Design review: a nanobody against a Nitrospira cupredoxin-like protein

The target is an EfeO-type cupredoxin-like domain-containing protein from Nitrospira, or possibly one domain of it. Its site combines threonine-rich strands with neighboring loops.

Target sequence: MGACRLIGAVGLMIALQVAGTQAADVAQPVPPFVVPMAADGVQRATIILDSYSYTPNHVIVEAGKPVELTLTSVTTITPHNFIIKELSVEQDVSAGKTITIKFTPTQTGTFPIYCDKRLWPLPSHRNKGMEGKFEVK

Starting nanobody: QVQLQESGGGLVQAGGSLRLSCAASGSTSGIYFWGWYRQAPGKLRELVAAILNSGRTFYADSVKGRFTISRDNAKNTVYLQMNSLKAEDTAVYYCNAISFSGGSQDNYWGQGTQVTVSS

This is the structural model for those sequences.
């Protein structure tokens, strides 16, 4: 008798919480992307820049081979950039723009990707989560 | 693999409306970005509108307030409603989808649909 009353009320509240918030509003993280070598020997990836994020945010390439990154910003106003300081990659990506960059990394390791844009006194875009990893094997 | 098919292009008078559709076939569960691009003769392909897996949308300044992107997940279809069309909207419109599944990024393009706006 008491179990039927508890199940009815608890079931409705639990179902609403699960259905309403966790599936719809948060983009799922993309796993680490091992960039395949194209038939022409180039390692190609596309990275979407959005409100303080890179997607994918962990990119893995082979050293000594050309890399081509297509950077597409889907922000309306906010400018971003794409910085891998240790590899001397610094690219501004204006709101709504698509830019293709090409480089050949020779230094192996795992290097930060980040956006250094900031409007004081707000947190930097990096501190808001606009960062990732560029891994060279 | 995903195949994208655009439809809904054609000839329309300035001030008119068109609705483009991009139907996806194949495994679509990993798609996190849908984009409409356009390319006019002699110009670079430009992003016009996008919708992310989160439901967030983007519009180029040249189309903001006139174009609306939407997604019907049950039909695996993305739409571009184009209102108040202008001559400068004349272009081939391409659907783009980017997926990530099984450690692989796949970048899909449709064949394009012509939109021609006459004055």
């Amino acid at each position: 008798m008491g179990a039927c009353r508890l199940i009815g009320a608890v079931g409705l509240m639990i179902a609403l919480q699960v259905a309403g918030t966790q599936a719809a509003d948060v983009a799922q993280p993309v796993p680490p992307f091992v960039v395949p070598m194209a038939a022409d020997g180039v390692q190609r990836a596309t990275i979407i820049l959005d409100s303080y994020s890179y997607t994918p945010n962990h990119v893995i390439v082979e050293a000594g081979k050309p890399v081509e990154l297509t950077l597409t910003s889907v922000t309306t106003i906010t400018p971003h950039n794409f910085i891998i300081k240790e590899l001397s990659v610094e690219q501004d990506v204006s709101a709504g723009k698509t830019i293709t960059i090409k480089f050949t990394p020779t230094q192996t390791g795992t290097f930060p990707i980040y956006c250094d844009k900031r409007l004081w006194p707000l947190p930097s875009h990096r501190n808001k989560g606009m960062e990732g990893k560029f891994e060279v094997k | 693999q995903v195949q994208l098919q655009e439809s809904g292009g054609g000839l329309v008078q300035a001030g008119g409306s068109l609705r483009l559709s991009c139907a996806a076939s194949g495994s679509t569960s990993g798609i996190y970005f849908w984009g409409w691009y356009r390319q006019a003769p002699g110009k670079l392909r430009e992003l016009v509108a996008a919708i992310l897996n989160s439901g967030r949308t983007f519009y180029a300044d040249s189309v903001k307030g006139r174009f609306t992107i939407s997604r019907d997940n049950a039909k695996n279809t993305v739409y571009l409603q184009m209102n108040s069309l202008k001559a400068e909207d004349t272009a081939v419109y391409y659907c783009n989808a980017i997926s990530f599944s099984g450690g692989s990024q796949d970048n899909y393009w449709g064949q394009g649909t012509q939109v021609t706006v006459s004055s």

Numbering is sequential along each chain and follows no antibody scheme. All structures and binding outcomes here are computed predictions, not measurements.

The site's strands include target Thr46, Ile48, Asp50, Thr55 and Thr72, and its loops supply Pro31, Phe33, Pro56 and Val74. Both chains have a phenylalanine at position 33. Each variant is compared with the working design, the best so far, which is initially the starting nanobody.

1. Phe33Ile replaces a CDR1 ring resting on target Ile48 and Val74, and Ser104Phe replaces a CDR3 serine that grazes target Phe33. The prediction is a much worse binder. No reliable pose emerges; losing the ring or adding bulk to CDR3 could be responsible.

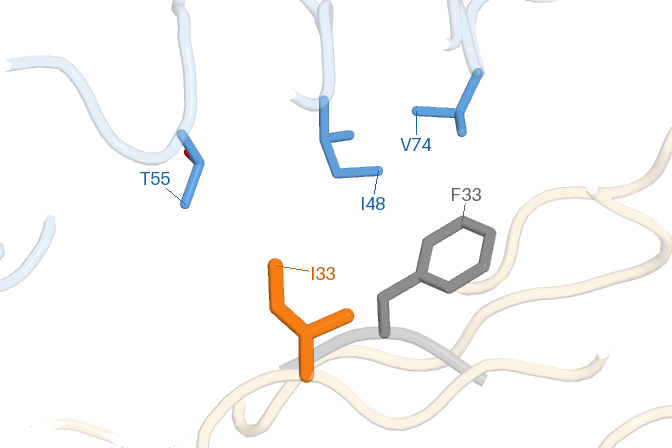
Phe33Ile near target Ile48, Thr55 and Val74, with the old side chain gray, the new one orange and target residues blue. Dashes in these pictures mark polar contacts in a single prediction; a bond that most other predictions lack is treated as absent in the text.

2. Ser101Lys and Ser104Thr change two CDR3 serines, the first without a lasting contact and the second just reaching target Phe33. The computed effect on binding is unfavorable. The binder's placement becomes uncertain, which such sparse original contacts do not explain.

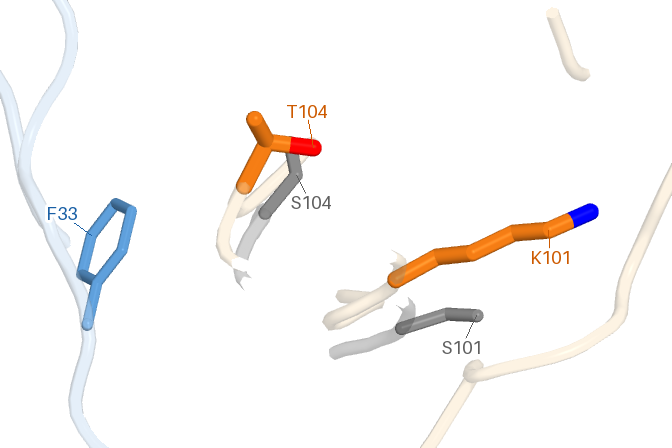
Ser101Lys and Ser104Thr, with target Phe33.

3. Phe33Lys removes the ring on target Ile48 and Val74, while Leu52His changes a CDR2 residue that brushes target Asp50 and Val74. Incorporating both is predicted to reduce affinity sharply. There is no dependable pose. A charge beside hydrophobic side chains is plausibly costly, though the histidine may contribute.

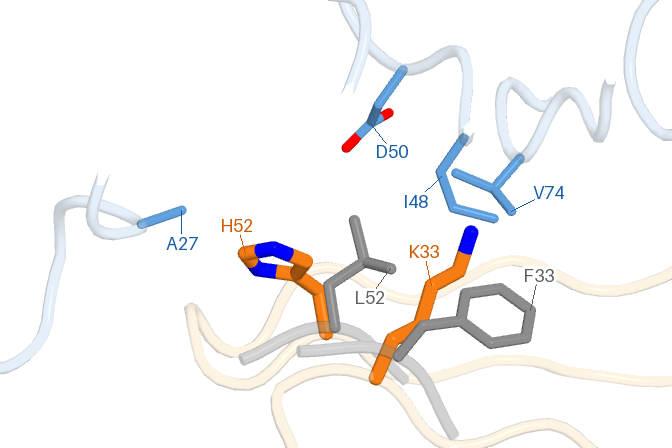
Phe33Lys and Leu52His laid onto the earlier pose, with target Ile48, Asp50 and Val74.

4. Gln105Trp changes a CDR3 residue that lies against target Phe33 and Thr46 and hydrogen bonds to the Thr46 backbone. With this substitution, recognition of the target is expected to improve, and the variant becomes the working design. The pose shifts, and the tryptophan meets target Val30, Phe33, Thr55 and Pro56 while hydrogen bonding to the Pro31 backbone. An indole probably suits this patch because it offers both a broad nonpolar face and a hydrogen bond donor. Binder Tyr32 and Tyr37 gain hydrogen bonds to target Thr55 and Thr72, respectively, although some packing is lost, including that of binder Phe33 on target Val74.

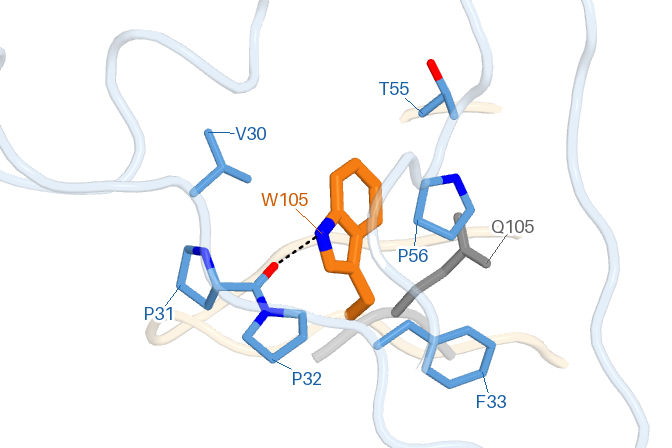
Gln105Trp, with the old binder laid onto the new pose, among target Val30, Pro31, Phe33, Thr55 and Pro56.

5. Arg56Met replaces the CDR2 arginine salt-bridged to target Asp50, and Phe100Trp enlarges a CDR3 ring lying on target Pro31. Should both be adopted, the target is predicted to be held far more weakly. No convincing complex results. Losing the charge pair is a likely cause, but the larger ring may also fit poorly.

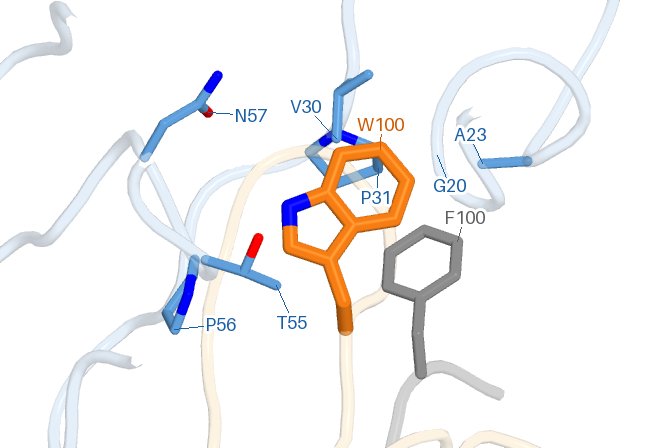
Phe100Trp laid onto the earlier pose, near target Val30, Pro31, Thr55 and Pro56.

6. Phe33Tyr adds a hydroxyl to the binder ring that contacts target Ile48. As modelled, this is probably a worse binder. The ring keeps its contact, but binder Tyr32 loses its hydrogen bond to target Thr55, binder Tyr37 trades packing on target Thr72 for Thr70, and binder Phe58 leaves target Gly96. Binder Arg45 gains a backbone hydrogen bond with target Thr100 but nears the like-charged target Arg44. The cost seems to lie in these surrounding adjustments.

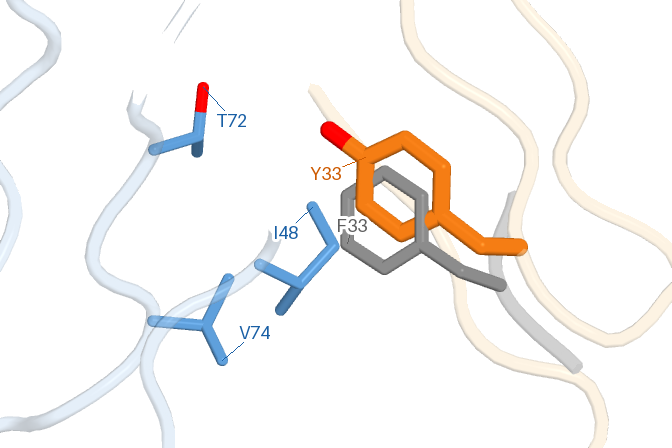
Phe33Tyr beside target Ile48, Thr72 and Val74.

7. Tyr32Ser shortens a CDR1 residue that both leans on and hydrogen bonds to target Thr55. The predicted effect on binding is strongly unfavorable. The binder cannot be placed reliably. Serine retains a hydroxyl but presumably lacks the reach and packing surface of tyrosine.

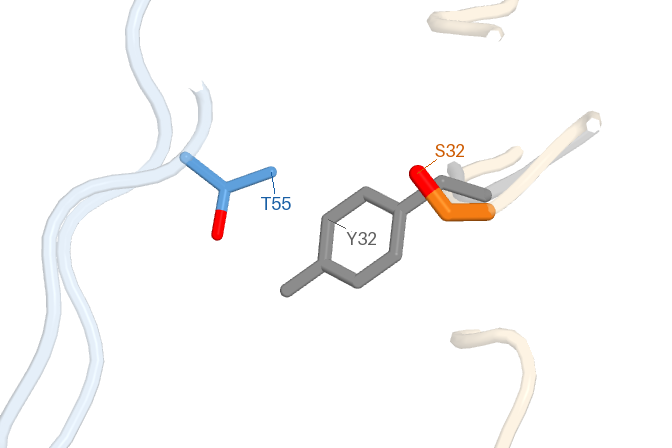
Tyr32Ser beside target Thr55.

8. Gly55Asn changes a CDR2 residue with no persistent contact, and Asn96Ser trims a CDR3 residue that skims target Thr46. Incorporating the pair is predicted to boost affinity greatly, and both join Trp105 in the working design. Neither new side chain steadily touches the target, and binder Tyr32 loses its hydrogen bond to target Thr55. The contacts do not explain the gain, and neither substitution can be credited alone.

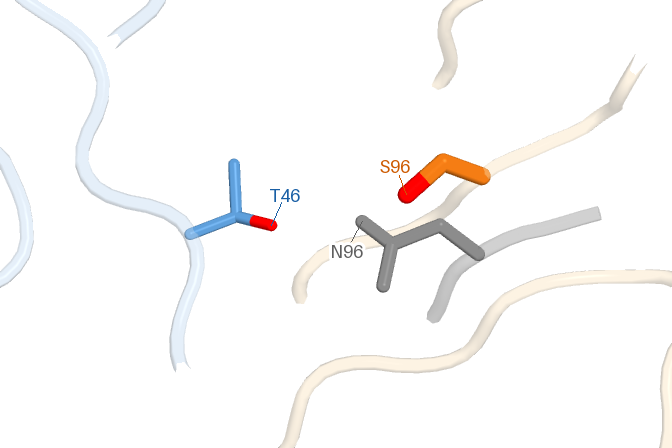
Asn96Ser near target Thr46.

9. Gly103Tyr puts a ring on a CDR3 position that lightly touches target Pro31. Should it be made, recognition is expected to continue essentially unaltered, so the working design keeps glycine. The tyrosine also only grazes Pro31, suggesting that its extra surface goes unused.

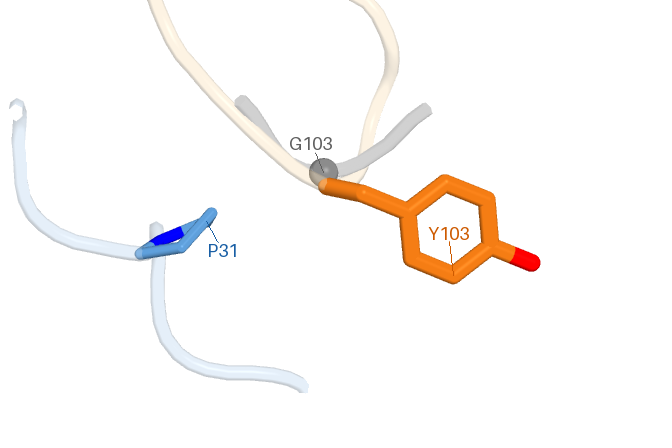
Gly103Tyr near target Pro31.

10. Arg56Phe replaces the salt-bridge partner of target Asp50. With this substitution, the target is predicted to be held much more weakly. Phenylalanine makes only a glancing contact with target Val74. As a lone substitution, it supports the inference that the charge pair matters and that nonpolar bulk is a poor replacement.

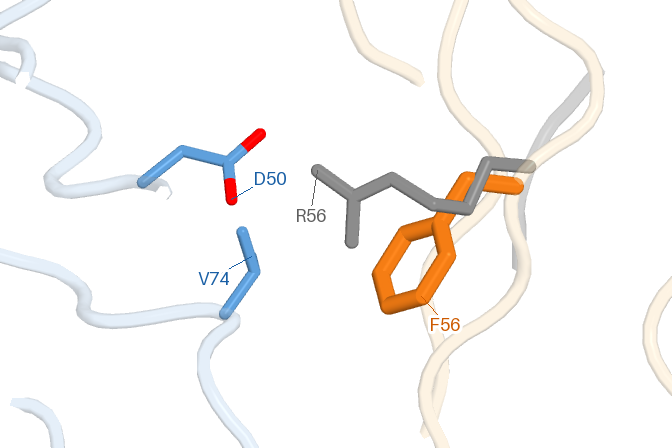
Arg56Phe with target Asp50 and Val74.

11. Gly103Glu introduces an acid where glycine brushes target Pro31. The prediction is a roughly neutral change, and it is not carried forward. Glutamate's contact is equally marginal. Tolerance of both a ring and a charge suggests a position at the edge of the interface.

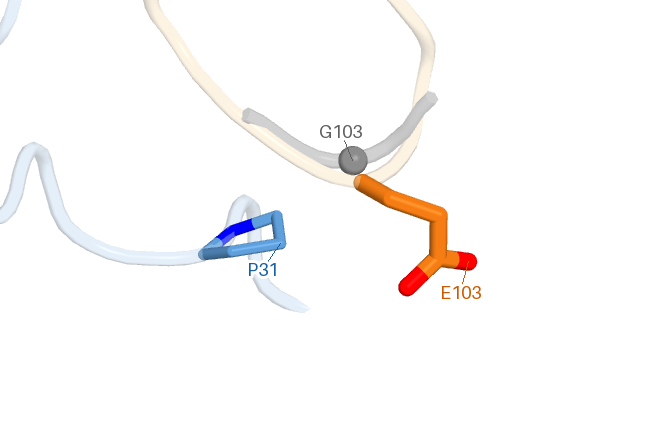
Gly103Glu near target Pro31.

12. Asn53Tyr and Phe58Ile alter CDR2, where the asparagine has no stable contact and the phenylalanine spans target Val74, Thr75, Thr76 and Gly96. The computed call on binding is unfavorable. The pose shifts, Tyr53 remains unengaged, and Ile58 retains only Val74, whose backbone gains a hydrogen bond from binder Arg56. Reduced coverage of the target loops is the likely cost, although the substitutions are not tested separately.

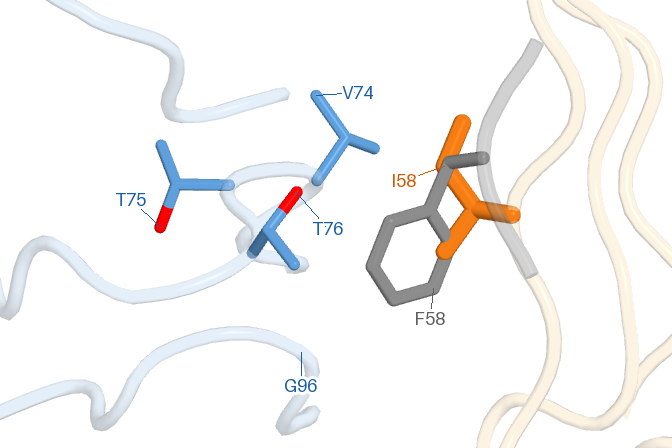
Phe58Ile with target Val74, Thr75, Thr76 and Gly96.

13. Ser96Asn and Trp105Gln restore two starting residues. The serine has no regular contact, while the tryptophan lies against target Phe33, Thr55 and Pro56 and bonds to the Pro31 backbone. Incorporating both is expected to reduce affinity greatly. Asn96 makes no lasting contact, and in a shifted pose Gln105 returns to target Phe33 and Thr46. Binder Phe100 picks up target Pro32 and Phe33, but binder Tyr37 loses target Thr72 and Thr98. This suggests that the tryptophan helps set the binder's orientation, though the pair does not isolate it.

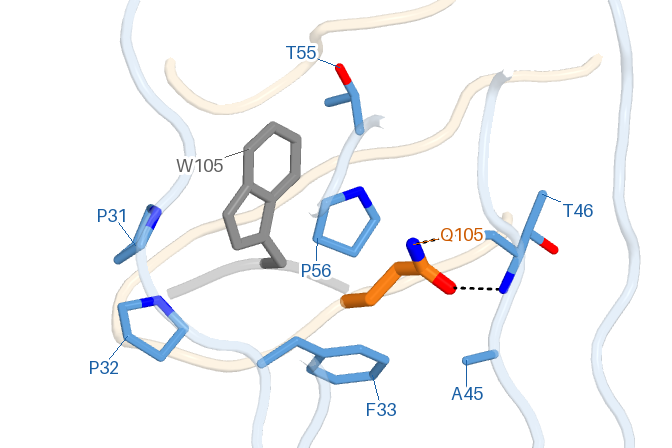
Trp105Gln among target Pro31, Phe33, Thr46, Thr55 and Pro56.

14. Trp105Gln alone removes the indole from target Pro31, Phe33, Thr55 and Pro56. Should it be made, recognition is predicted to deteriorate severely. No trustworthy pose remains, so binder Asn55 and Ser96 apparently cannot sustain the interface without the tryptophan.

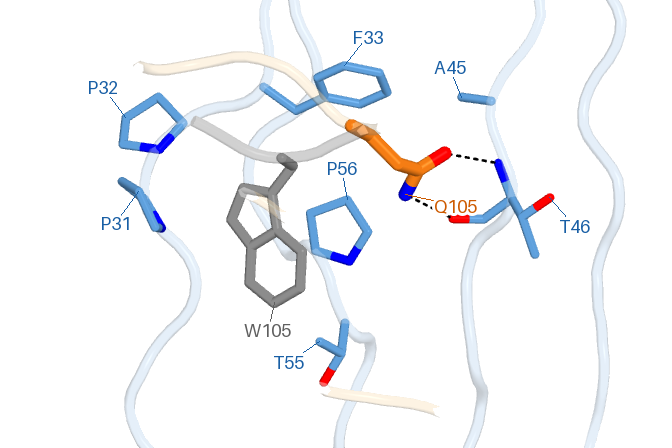
Trp105Gln with target Pro31, Phe33, Thr46, Thr55 and Pro56.

15. Phe33Trp enlarges the binder ring on target Ile48, and Trp105Val shrinks the residue contacting target Pro31, Phe33, Thr55 and Pro56. Should both be adopted, the target is expected to be held far more weakly. The binding arrangement is unresolved. Valine lacks the indole's reach and donor, and the larger ring at 33 may add crowding.

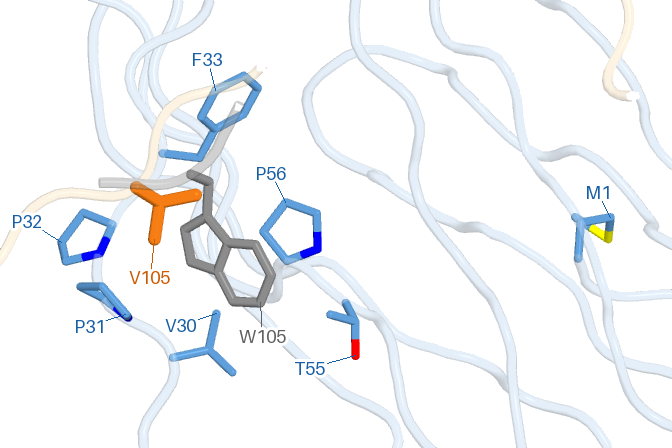
Trp105Val near target Val30, Pro31, Phe33, Thr55 and Pro56.

16. Gly103Ser changes the residue skimming target Pro31, and Trp105Gln replaces the indole that meets target Pro31, Phe33, Thr55 and Pro56. The prediction is a far worse binder, with no settled pose. Losing tryptophan is the probable cause, since that alone is very costly and position 103 tolerates other substitutions.

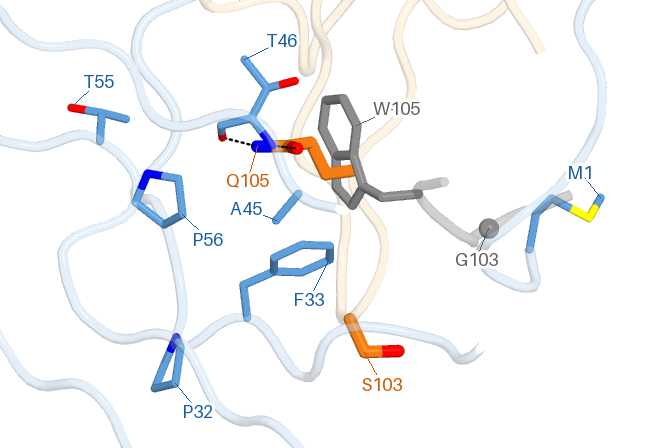
Trp105Gln and Gly103Ser, with target Pro32, Phe33, Thr46, Thr55 and Pro56.

The best design overall is variant 8, carrying Gly55Asn, Asn96Ser and Gln105Trp. It is predicted to bind far better than the starting nanobody, and its interface is modelled with confidence.

Final sequence: QVQLQESGGGLVQAGGSLRLSCAASGSTSGIYFWGWYRQAPGKLRELVAAILNSNRTFYADSVKGRFTISRDNAKNTVYLQMNSLKAEDTAVYYCSAISFSGGSWDNYWGQGTQVTVSS

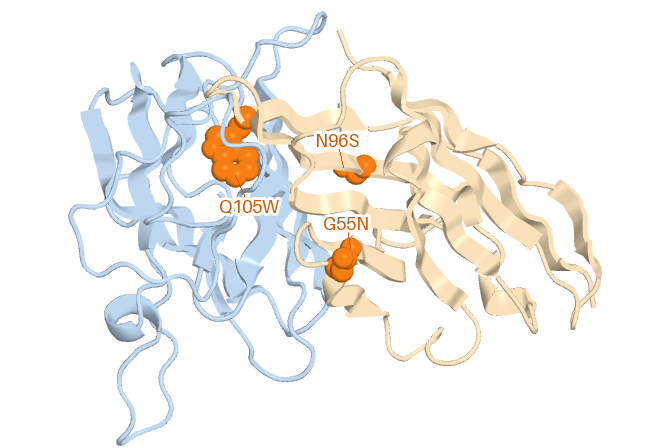
The whole final complex, with the target pale blue, the binder pale orange and side chains that differ from the start as orange spheres.

Against this target, the predictions favor tryptophan at binder position 105, covering target Phe33, Thr55 and Pro56 and bonding to the Pro31 backbone, and arginine at 56, paired with target Asp50. They also favor aromatic packing, with binder Tyr32 on target Ile48 and Thr55, binder Phe33 on target Ile48 and, less certainly, binder Phe58 across the target loop around Val74. Binder Asn55 and Ser96 are favored as a pair, for unclear reasons.

The remaining contacts are untested by substitution: binder Tyr37 and Leu47 meet target Thr72, and binder Ile98, Asn107 and Trp109 gather around target Thr46. Binder position 103 appears to tolerate change without benefit. The predictions argue against replacing binder Arg56 with a nonpolar residue, shrinking Tyr32 or Trp105, or altering binder Phe33, even by a hydroxyl.